Side-chain replacements in a nanobody against ferrous iron transport protein A

Target, bacterial ferrous iron transport protein A: MNTPATVSLDQLPAGAKAVVRQLRGGRELVNRLAAMGLTEGARLAVLQNTGRGPMLVSVRDTRIALGRGEAIKILVEAVAA

Starting nanobody, numbered sequentially like the target: EVQLVESGGGLVQAGGSLRLSCAASGRTFSITTIGWFRQAPGKERTFVARIHLKGDGTYYADSVKGRFTISRDNAKNTVYLQMNSLKPEDTAIYYCAALVLRPGQRVRIYWGQGTQVTVSS

A model of the two together, with the target as the first chain:
Amino acid sequence: MNTPATVSLDQLPAGAKAVVRQLRGGRELVNRLAAMGLTEGARLAVLQNTGRGPMLVSVRDTRIALGRGEAIKILVEAVAA
Amino acid sequence: EVQLVESGGGLVQAGGSLRLSCAASGRTFSITTIGWFRQAPGKERTFVARIHLKGDGTYYADSVKGRFTISRDNAKNTVYLQMNSLKPEDTAIYYCAALVLRPGQRVRIYWGQGTQVTVSS
């Protein structure tokens, strides 16, 4: 049985594309992410993620660096490139 | 398909150490991360640690940071969890999980059967 999975964004490799499904965090974190375009339904592409330090994503043609603590709280559905 | 087999669980005294192994087989090239999760009786499964197989990054839950170390042996397709300074609250069934992305497909998660870790006080 093939069920869509949501996973934390910090796990996705460069080249993956994802849609934001849930933000796990307090109001301040959610508002900060929303200001960068990271809201439910937002499409993003992972540009760089070594698994250490900040990861780099593209949202609406803008590059955004996300710390590990932020990235783990962003739940997405993902498709590999 | 991906298969995962955990081993290395057992009974250990508080303050002791244990090393868990997660051996991966099948279409392992498609695995992006391998992580460890644990489930205490009557509780939900919770994240412990993960390692990125396309890089060298690791990430740990706050409750285990500084005590547990995740690592891998590329030649054996095996990921390890070294658990030091064990506490009774670390008692759980430990599961490894592989996150798999294949071109044009949605992400999938494969789970092992689990290995019991019991930490006595």
């Amino acid at each position: 049985m093939n069920t869509p999975a949501t996973v934390s964004l910090d796990q996705l490799p460069a080249g993956a594309k994802a849609v934001v499904r849930q933000l796990r965090g307090g109001r301040e974190l959610v508002n900060r992410l929303a200001a960068m375009g990271l809201t439910e339904g937002a499409r993003l592409a992972v540009l760089q993620n070594t698994g250490r330090g900040p990861m780099l994503v593209s949202v609406r043609d803008t590059r955004i660096a996300l710390g590990r603590g932020e990235a783990i709280k962003i739940l997405v559905e993902a498709v590999a490139a | 398909e991906v298969q995962l087999v955990e081993s290395g669980g057992g009974l250990v005294q508080a303050g002791g150490s244990l090393r868990l192994s997660c051996a991966a087989s099948g279409r392992t090239f498609s695995i992006t991360t391998i992580g460890w999760f644990r489930q205490a009786p009557g509780k939900e499964r919770t994240f412990v640690a993960r390692i990125h197989l396309k890089g060298d990054g690791t990430y740990y839950a706050d409750s285990v940071k500084g005590r547990f170390t995740i690592s891998r042996d590329n030649a054996k397709n095996t990921v390890y969890l070294q658990m030091n300074s064990l506490k009774p609250e670390d008692t759980a069934i430990y599961y490894c999980a592989a996150l798999v992305l294949r071109p044009g497909q949605r992400v999938r998660i494969y789970w092992g059967q689990g290995t019991q870790v019991t930490v006595s006080s």

Every structure and outcome described here was computed, and none was measured.

Variant 1. The nanobody's glycine 57 was changed to serine and its glutamine 105 to arginine. Gly57, in CDR2, had shared a backbone hydrogen bond with target Thr50, while Gln105, in CDR3, had only grazed target Ala78, Val79 and Ala80. The variant was predicted to bind worse, so the starting design remained the incumbent. No reliable binding mode emerged, and neither replacement could be blamed individually.

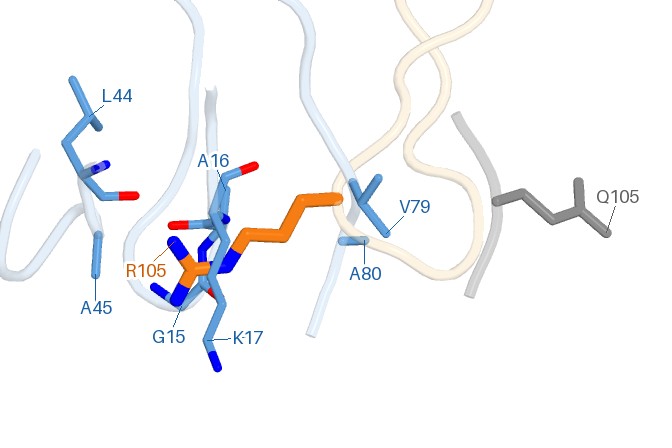
Glutamine 105 to arginine, overlaid on the earlier pose near target Lys17, Val79 and Ala80, with the old side chain gray, the new one orange and target residues blue. Throughout, dashed lines are the polar contacts of just the one model drawn; the text counts only contacts that most of the models share.

Variant 2. Four replacements came together: threonine 32 to alanine, glycine 55 to serine, glutamine 105 to glycine and arginine 106 to aspartate. Thr32, in CDR1, had rested on target Pro13. The others had made only glancing contacts, Gly55 with target Thr50, and Gln105 and Arg106 around target Ala78 and Val79. Predicted to bind far better, this variant became the incumbent. Ala32 still lay against target Pro13, and Asp106 had no lasting contact. Ser55 packed against and hydrogen-bonded to target Gly51 and Arg52, while Gly105 formed a backbone hydrogen bond with target Lys17. The pose also shifted: Arg50 gained a hydrogen bond to target Ser8, and Leu101 reached target Gly15 and Ala16. Asp56 and Gly57 lost their bonds to target Thr50, and Asp56 its salt bridge to target Arg52. New anchoring of both CDR2 and CDR3 probably outweighed those losses, though no single replacement could be credited.

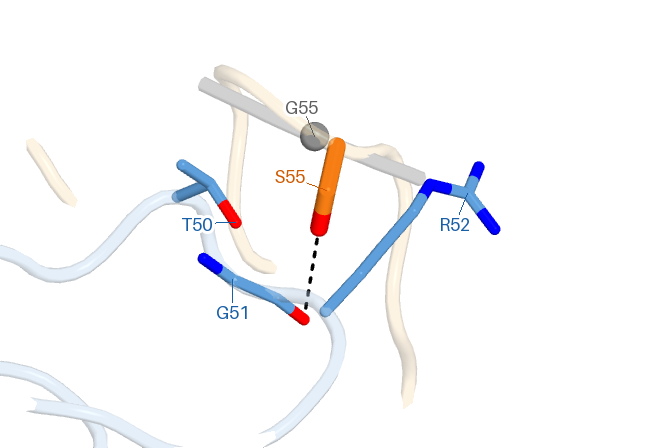
Glycine 55 to serine beside target Thr50, Gly51 and Arg52, with the old binder overlaid on the new pose.

Variant 3. Alanine 32 to glycine was paired with tyrosine 110 to leucine. Ala32 had touched target Pro13, and Tyr110 had leaned on target Ala81. The pair was predicted to bind far worse and was dropped. The nanobody could not be placed with confidence. Both side chains shrank, so lost packing was a plausible cause, as was a more flexible CDR1.

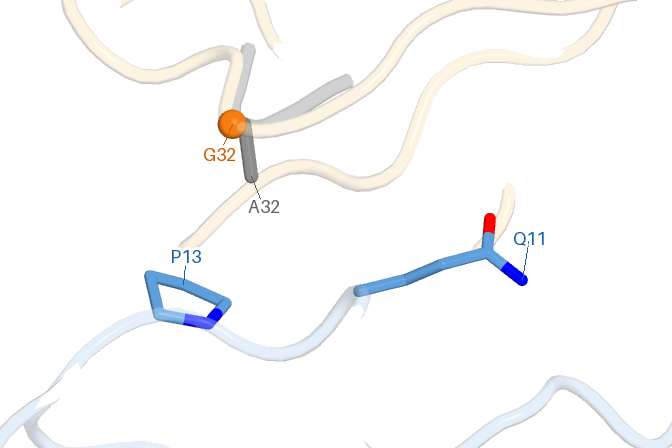
Alanine 32 to glycine near target Gln11 and Pro13.

Variant 4. The only replacement was isoleucine 109 to tryptophan. Ile109 had nestled against target Val7 and Ala78, with backbone hydrogen bonds to target Val79 and Ala81. Predicted binding was far worse, and the incumbent stayed. There was no dependable pose to inspect, but the large indole ring may have kept the two backbones from pairing.

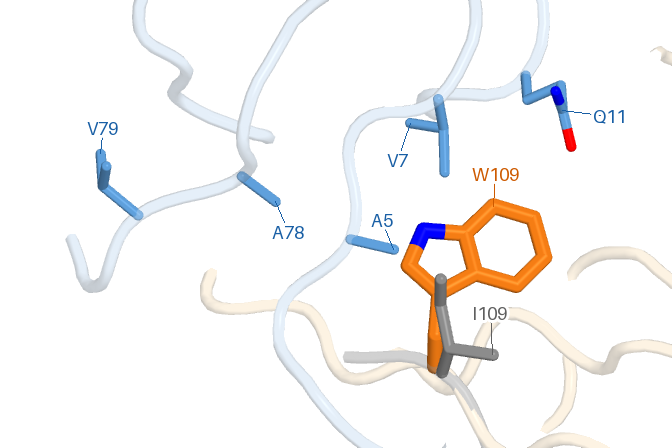
Isoleucine 109 to tryptophan among target Val7, Gln11, Ala78 and Val79.

Variant 5. This variant changed glycine 105 to glutamate and arginine 108 to lysine. Gly105 had bonded to the backbone of target Lys17, and Arg108 had lain against target Val79. It was predicted to bind far worse and was set aside. Its contacts could not be established. Glycine allows backbone angles that other residues resist, so glutamate may have strained the loop, or lysine may have packed less well than arginine.

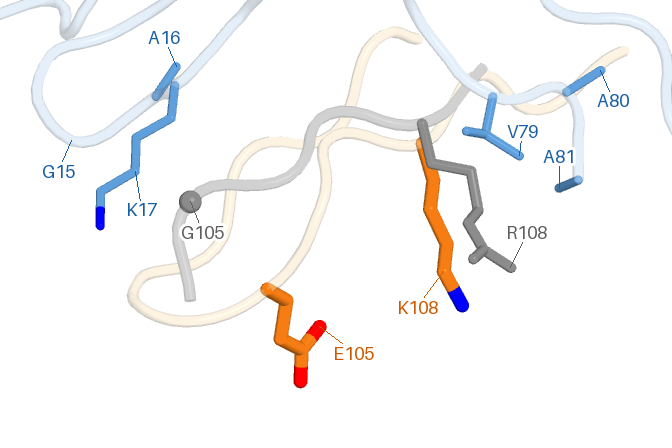
Glycine 105 to glutamate and arginine 108 to lysine, overlaid on the earlier pose near target Lys17, Val79 and Ala81.

Variant 6. Isoleucine 109 was changed to leucine. The old side chain had met target Val7 and Ala78, and its backbone had paired with target Val79 and Ala81. The leucine variant was predicted to bind better and took over as the incumbent. Leu109 kept those backbone bonds and the contact with target Val7, but no longer packed against target Ala78. The contacts did not explain the gain; perhaps a side chain of equal size, branched farther from the backbone, fitted more comfortably.

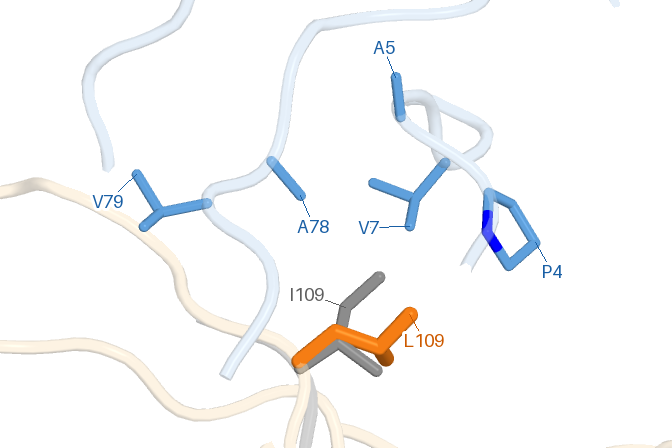
Isoleucine 109 to leucine near target Val7, Ala78 and Val79.

Variant 7. Next came serine 55 to proline. Ser55 had held target Gly51 and Arg52 through packing and hydrogen bonds. The variant was predicted to bind worse, and serine was retained. Pro55 touched target Asn49, Thr50 and Gly51 but formed no hydrogen bonds. Elsewhere, Tyr59 parted from target Ile72, and Val107 lost its contact with target Leu12 and its backbone bond to target Val79. Proline is rigid and has neither a hydroxyl nor a backbone NH, which probably made it a poorer partner for this target loop.

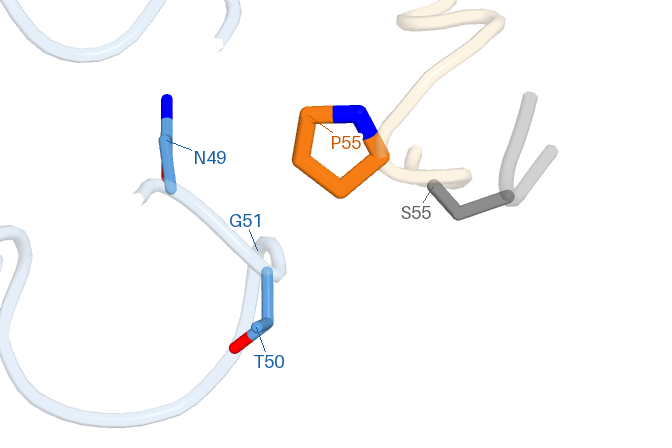
Serine 55 to proline beside target Asn49, Thr50 and Gly51, with the old binder overlaid on the new pose.

Variant 8. The replacements were arginine 50 to leucine, lysine 54 to glutamine, leucine 101 to glutamine and leucine 109 to tryptophan. Arg50 had formed a salt bridge with target Asp10 and engaged target Ser8 and Gln11, whereas Lys54 had merely brushed target Thr50. Leu101 had covered target Pro13, Gly15 and Ala16, and Leu109 had contacted target Val7, Val79 and Ala81. The combination was predicted to bind far worse and was discarded. It yielded no convincing pose. Tryptophan 109 had already fared badly alone and might have sufficed, although removing a salt bridge and making a nonpolar contact polar could have added to the cost.

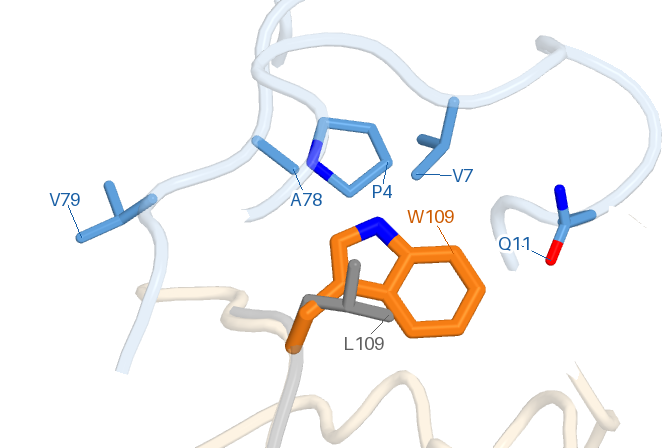
Leucine 109 to tryptophan, overlaid on the earlier pose near target Val7, Gln11, Ala78 and Val79.

Variant 9. Threonine 33 to valine was combined with glycine 57 to valine. Thr33 had packed against and hydrogen-bonded to target Gln11, while Gly57 had no persistent contact in the incumbent. This variant was predicted to bind better, and both replacements were carried forward. Val33 kept the packing without the hydrogen bond, and Val57 reached target Arg52. Hydrogen bonds from Arg50 to target Ser8 and from Ser55 to target Gly51 disappeared. Added nonpolar contact may have more than repaid the lost bonds, but the two contributions could not be separated.

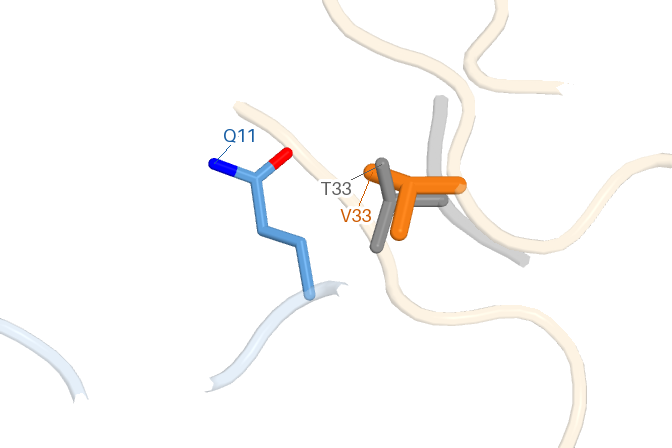
Threonine 33 to valine beside target Gln11.

Variant 10. Glycine 104, which had only skimmed target Lys17, was changed to serine. Predicted binding was about the same, so the incumbent was kept. Ser104 made the same marginal contact, suggesting that its hydroxyl had little to engage.

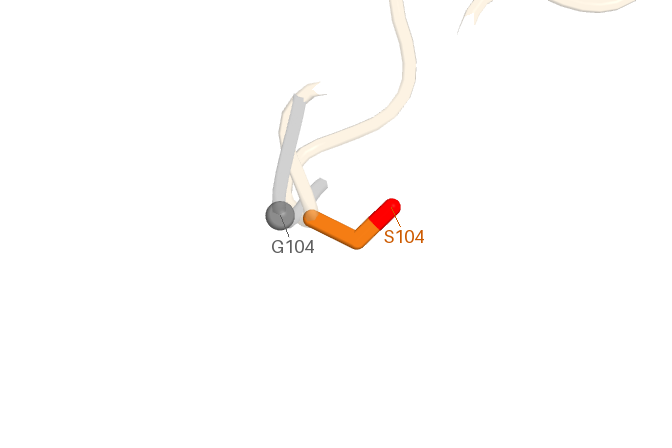
Glycine 104 to serine, with no target residue close enough to be drawn.

Variant 11. Valine 33 was changed to leucine, at a position that had pressed against target Gln11. The result was predicted to bind far worse, and valine stayed. No trustworthy complex was obtained. Threonine and valine are both compact and branched at the beta carbon, so the longer leucine probably overfilled a space that accommodated them.

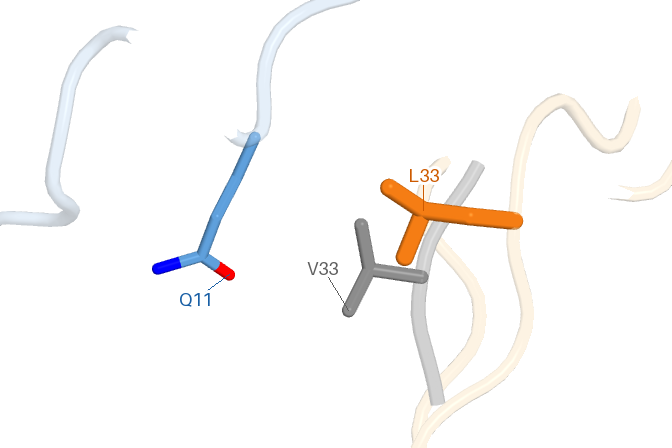
Valine 33 to leucine beside target Gln11.

Variant 12. Aspartate 56 to glycine was tried with arginine 102 to leucine. Neither old residue had consistently touched the target in the incumbent. The variant was predicted to bind about equally well and was not adopted. The new residues also stayed clear of the target. His52 moved from target Asp10 and Gln11 to target Gly51, Asp106 met target Val79, Arg108 met target Ala80, and Leu109 lost its backbone bond to target Val79. These exchanges apparently balanced out.

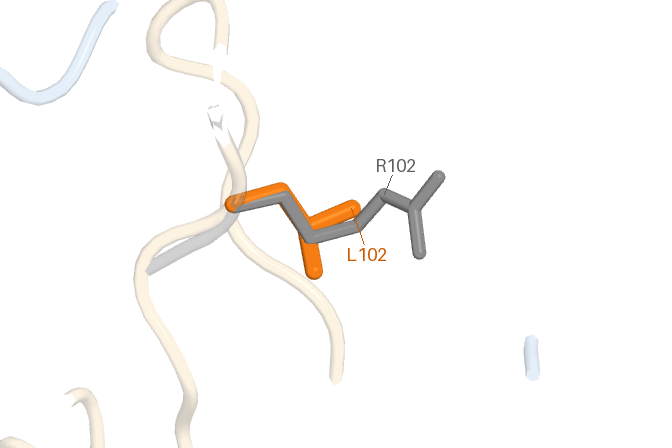
Arginine 102 to leucine, with no target residue near enough to be shown.

Variant 13. This variant changed isoleucine 34 to methionine and histidine 52 to asparagine. Ile34 had made no stable target contact, whereas His52 had sat against target Asp10 and Gln11. It was predicted to bind far worse, leaving the incumbent in place. Its pose was uncertain. Losing the histidine ring may have removed useful packing, or methionine may have disturbed the support beneath CDR1.

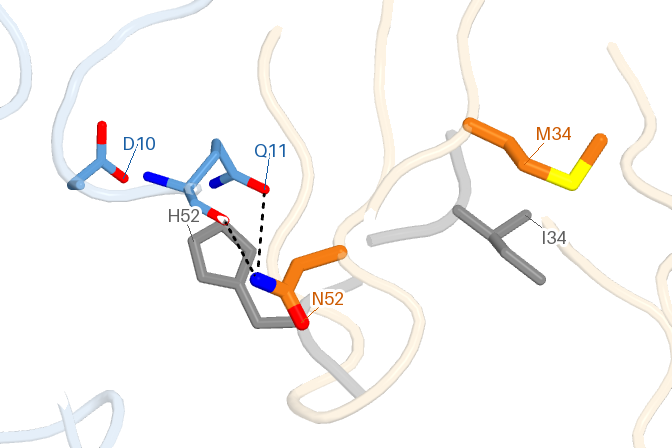
Histidine 52 to asparagine and isoleucine 34 to methionine, with target Asp10 and Gln11.

Variant 14. Leucine 109 was changed to tyrosine. In the incumbent, the steady contacts of Leu109 had been its backbone bonds to target Val79 and Ala81. With tyrosine, the nanobody was predicted to bind far worse, so leucine remained. No clear binding mode was found. The result echoed that of tryptophan and suggested too little room for an aromatic ring beside the paired backbones.

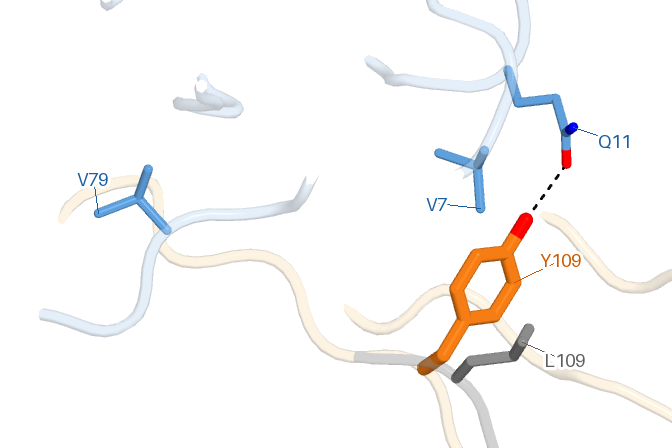
Leucine 109 to tyrosine near target Val7, Gln11 and Val79.

Variant 15. The replacements were valine 33 to leucine, lysine 54 to tyrosine, valine 57 to leucine and aspartate 106 to glycine. Val33 had rested on target Gln11 and Val57 on target Arg52. Lys54 had lightly touched target Asn49 and Thr50, and Asp106 had grazed target Lys17. Predicted to bind far worse, the variant was rejected. Its interface could not be modelled reliably. Leucine 33 had done comparable harm alone and could have accounted for this, so little was learned about the other three.

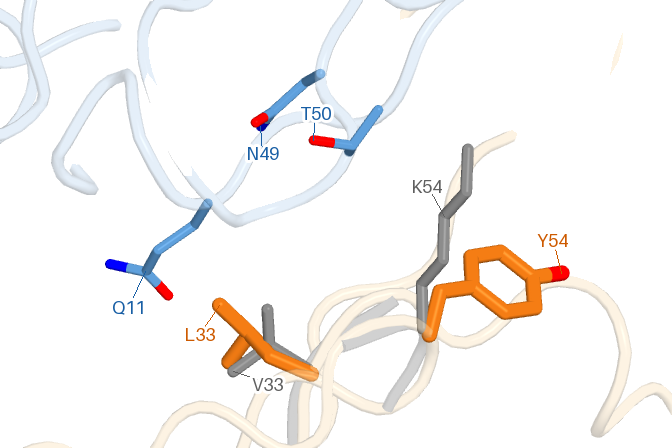
Lysine 54 to tyrosine and valine 33 to leucine, overlaid on the earlier pose near target Gln11, Asn49 and Thr50.

Variant 16. This variant combined serine 55 to proline, glycine 104 to isoleucine, aspartate 106 to tyrosine and leucine 109 to valine. Ser55 had touched target Gly51 and bonded through its backbone to target Arg52. Gly104 and Asp106 had scarcely reached target Lys17, and Leu109 had paired with target Val79 and Ala81. The set was predicted to bind far worse, and the incumbent stood. No credible pose resulted. Proline 55 had been less damaging alone in an earlier incumbent, so the other replacements may have contributed.

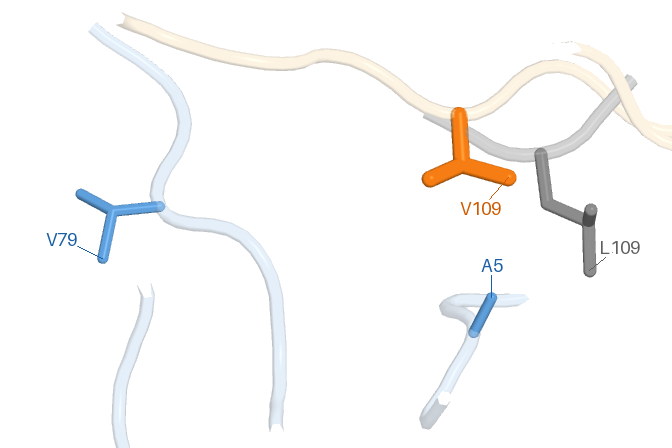
Leucine 109 to valine near target Ala5 and Val79.

The best design was variant 9, which also carried the replacements from variants 2 and 6. It was predicted to bind far better than the starting nanobody, with moderate confidence in the modelled interface.

Final sequence: EVQLVESGGGLVQAGGSLRLSCAASGRTFSIAVIGWFRQAPGKERTFVARIHLKSDVTYYADSVKGRFTISRDNAKNTVYLQMNSLKPEDTAIYYCAALVLRPGGDVRLYWGQGTQVTVSS

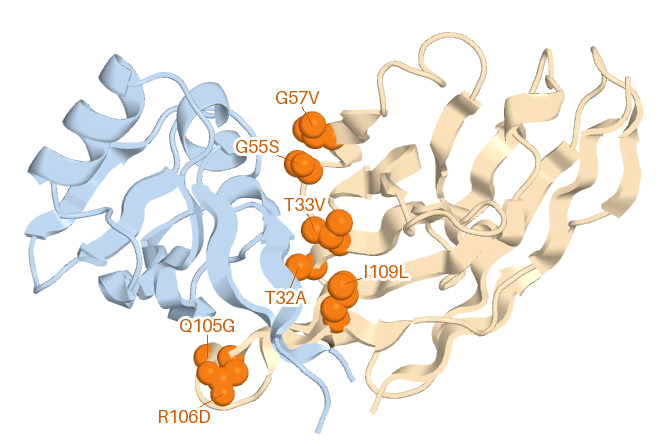
The whole final complex, with the target pale blue, the binder pale orange and side chains that differ from the start as orange spheres.

The predictions favored a binder that engaged several parts of the target at once. Around target Asp10, Gln11 and Pro13, the best design used Arg50 for a salt bridge and His52, Leu99, Leu101, a small Ala32 and a compact Val33 for packing. At target Gly51 and Arg52, it used a small, polar Ser55 and a nonpolar Val57, with Tyr59 on target Ile72. Along target residues 78 to 81, Val107 and an aliphatic Leu109 supplied backbone pairing, supported by packing from Arg108 and Tyr110, while Gly105 bonded to the backbone of target Lys17.

The predictions argued most directly against tryptophan or tyrosine at nanobody position 109, leucine at 33 and proline at 55. They also disfavored variants that replaced Ala32, Arg50, His52, Leu101, Gly105, Arg108 or Tyr110, although these were changed only in combinations. Nanobody positions 56, 102 and 104 tolerated glycine, leucine and serine, respectively, with no predicted gain.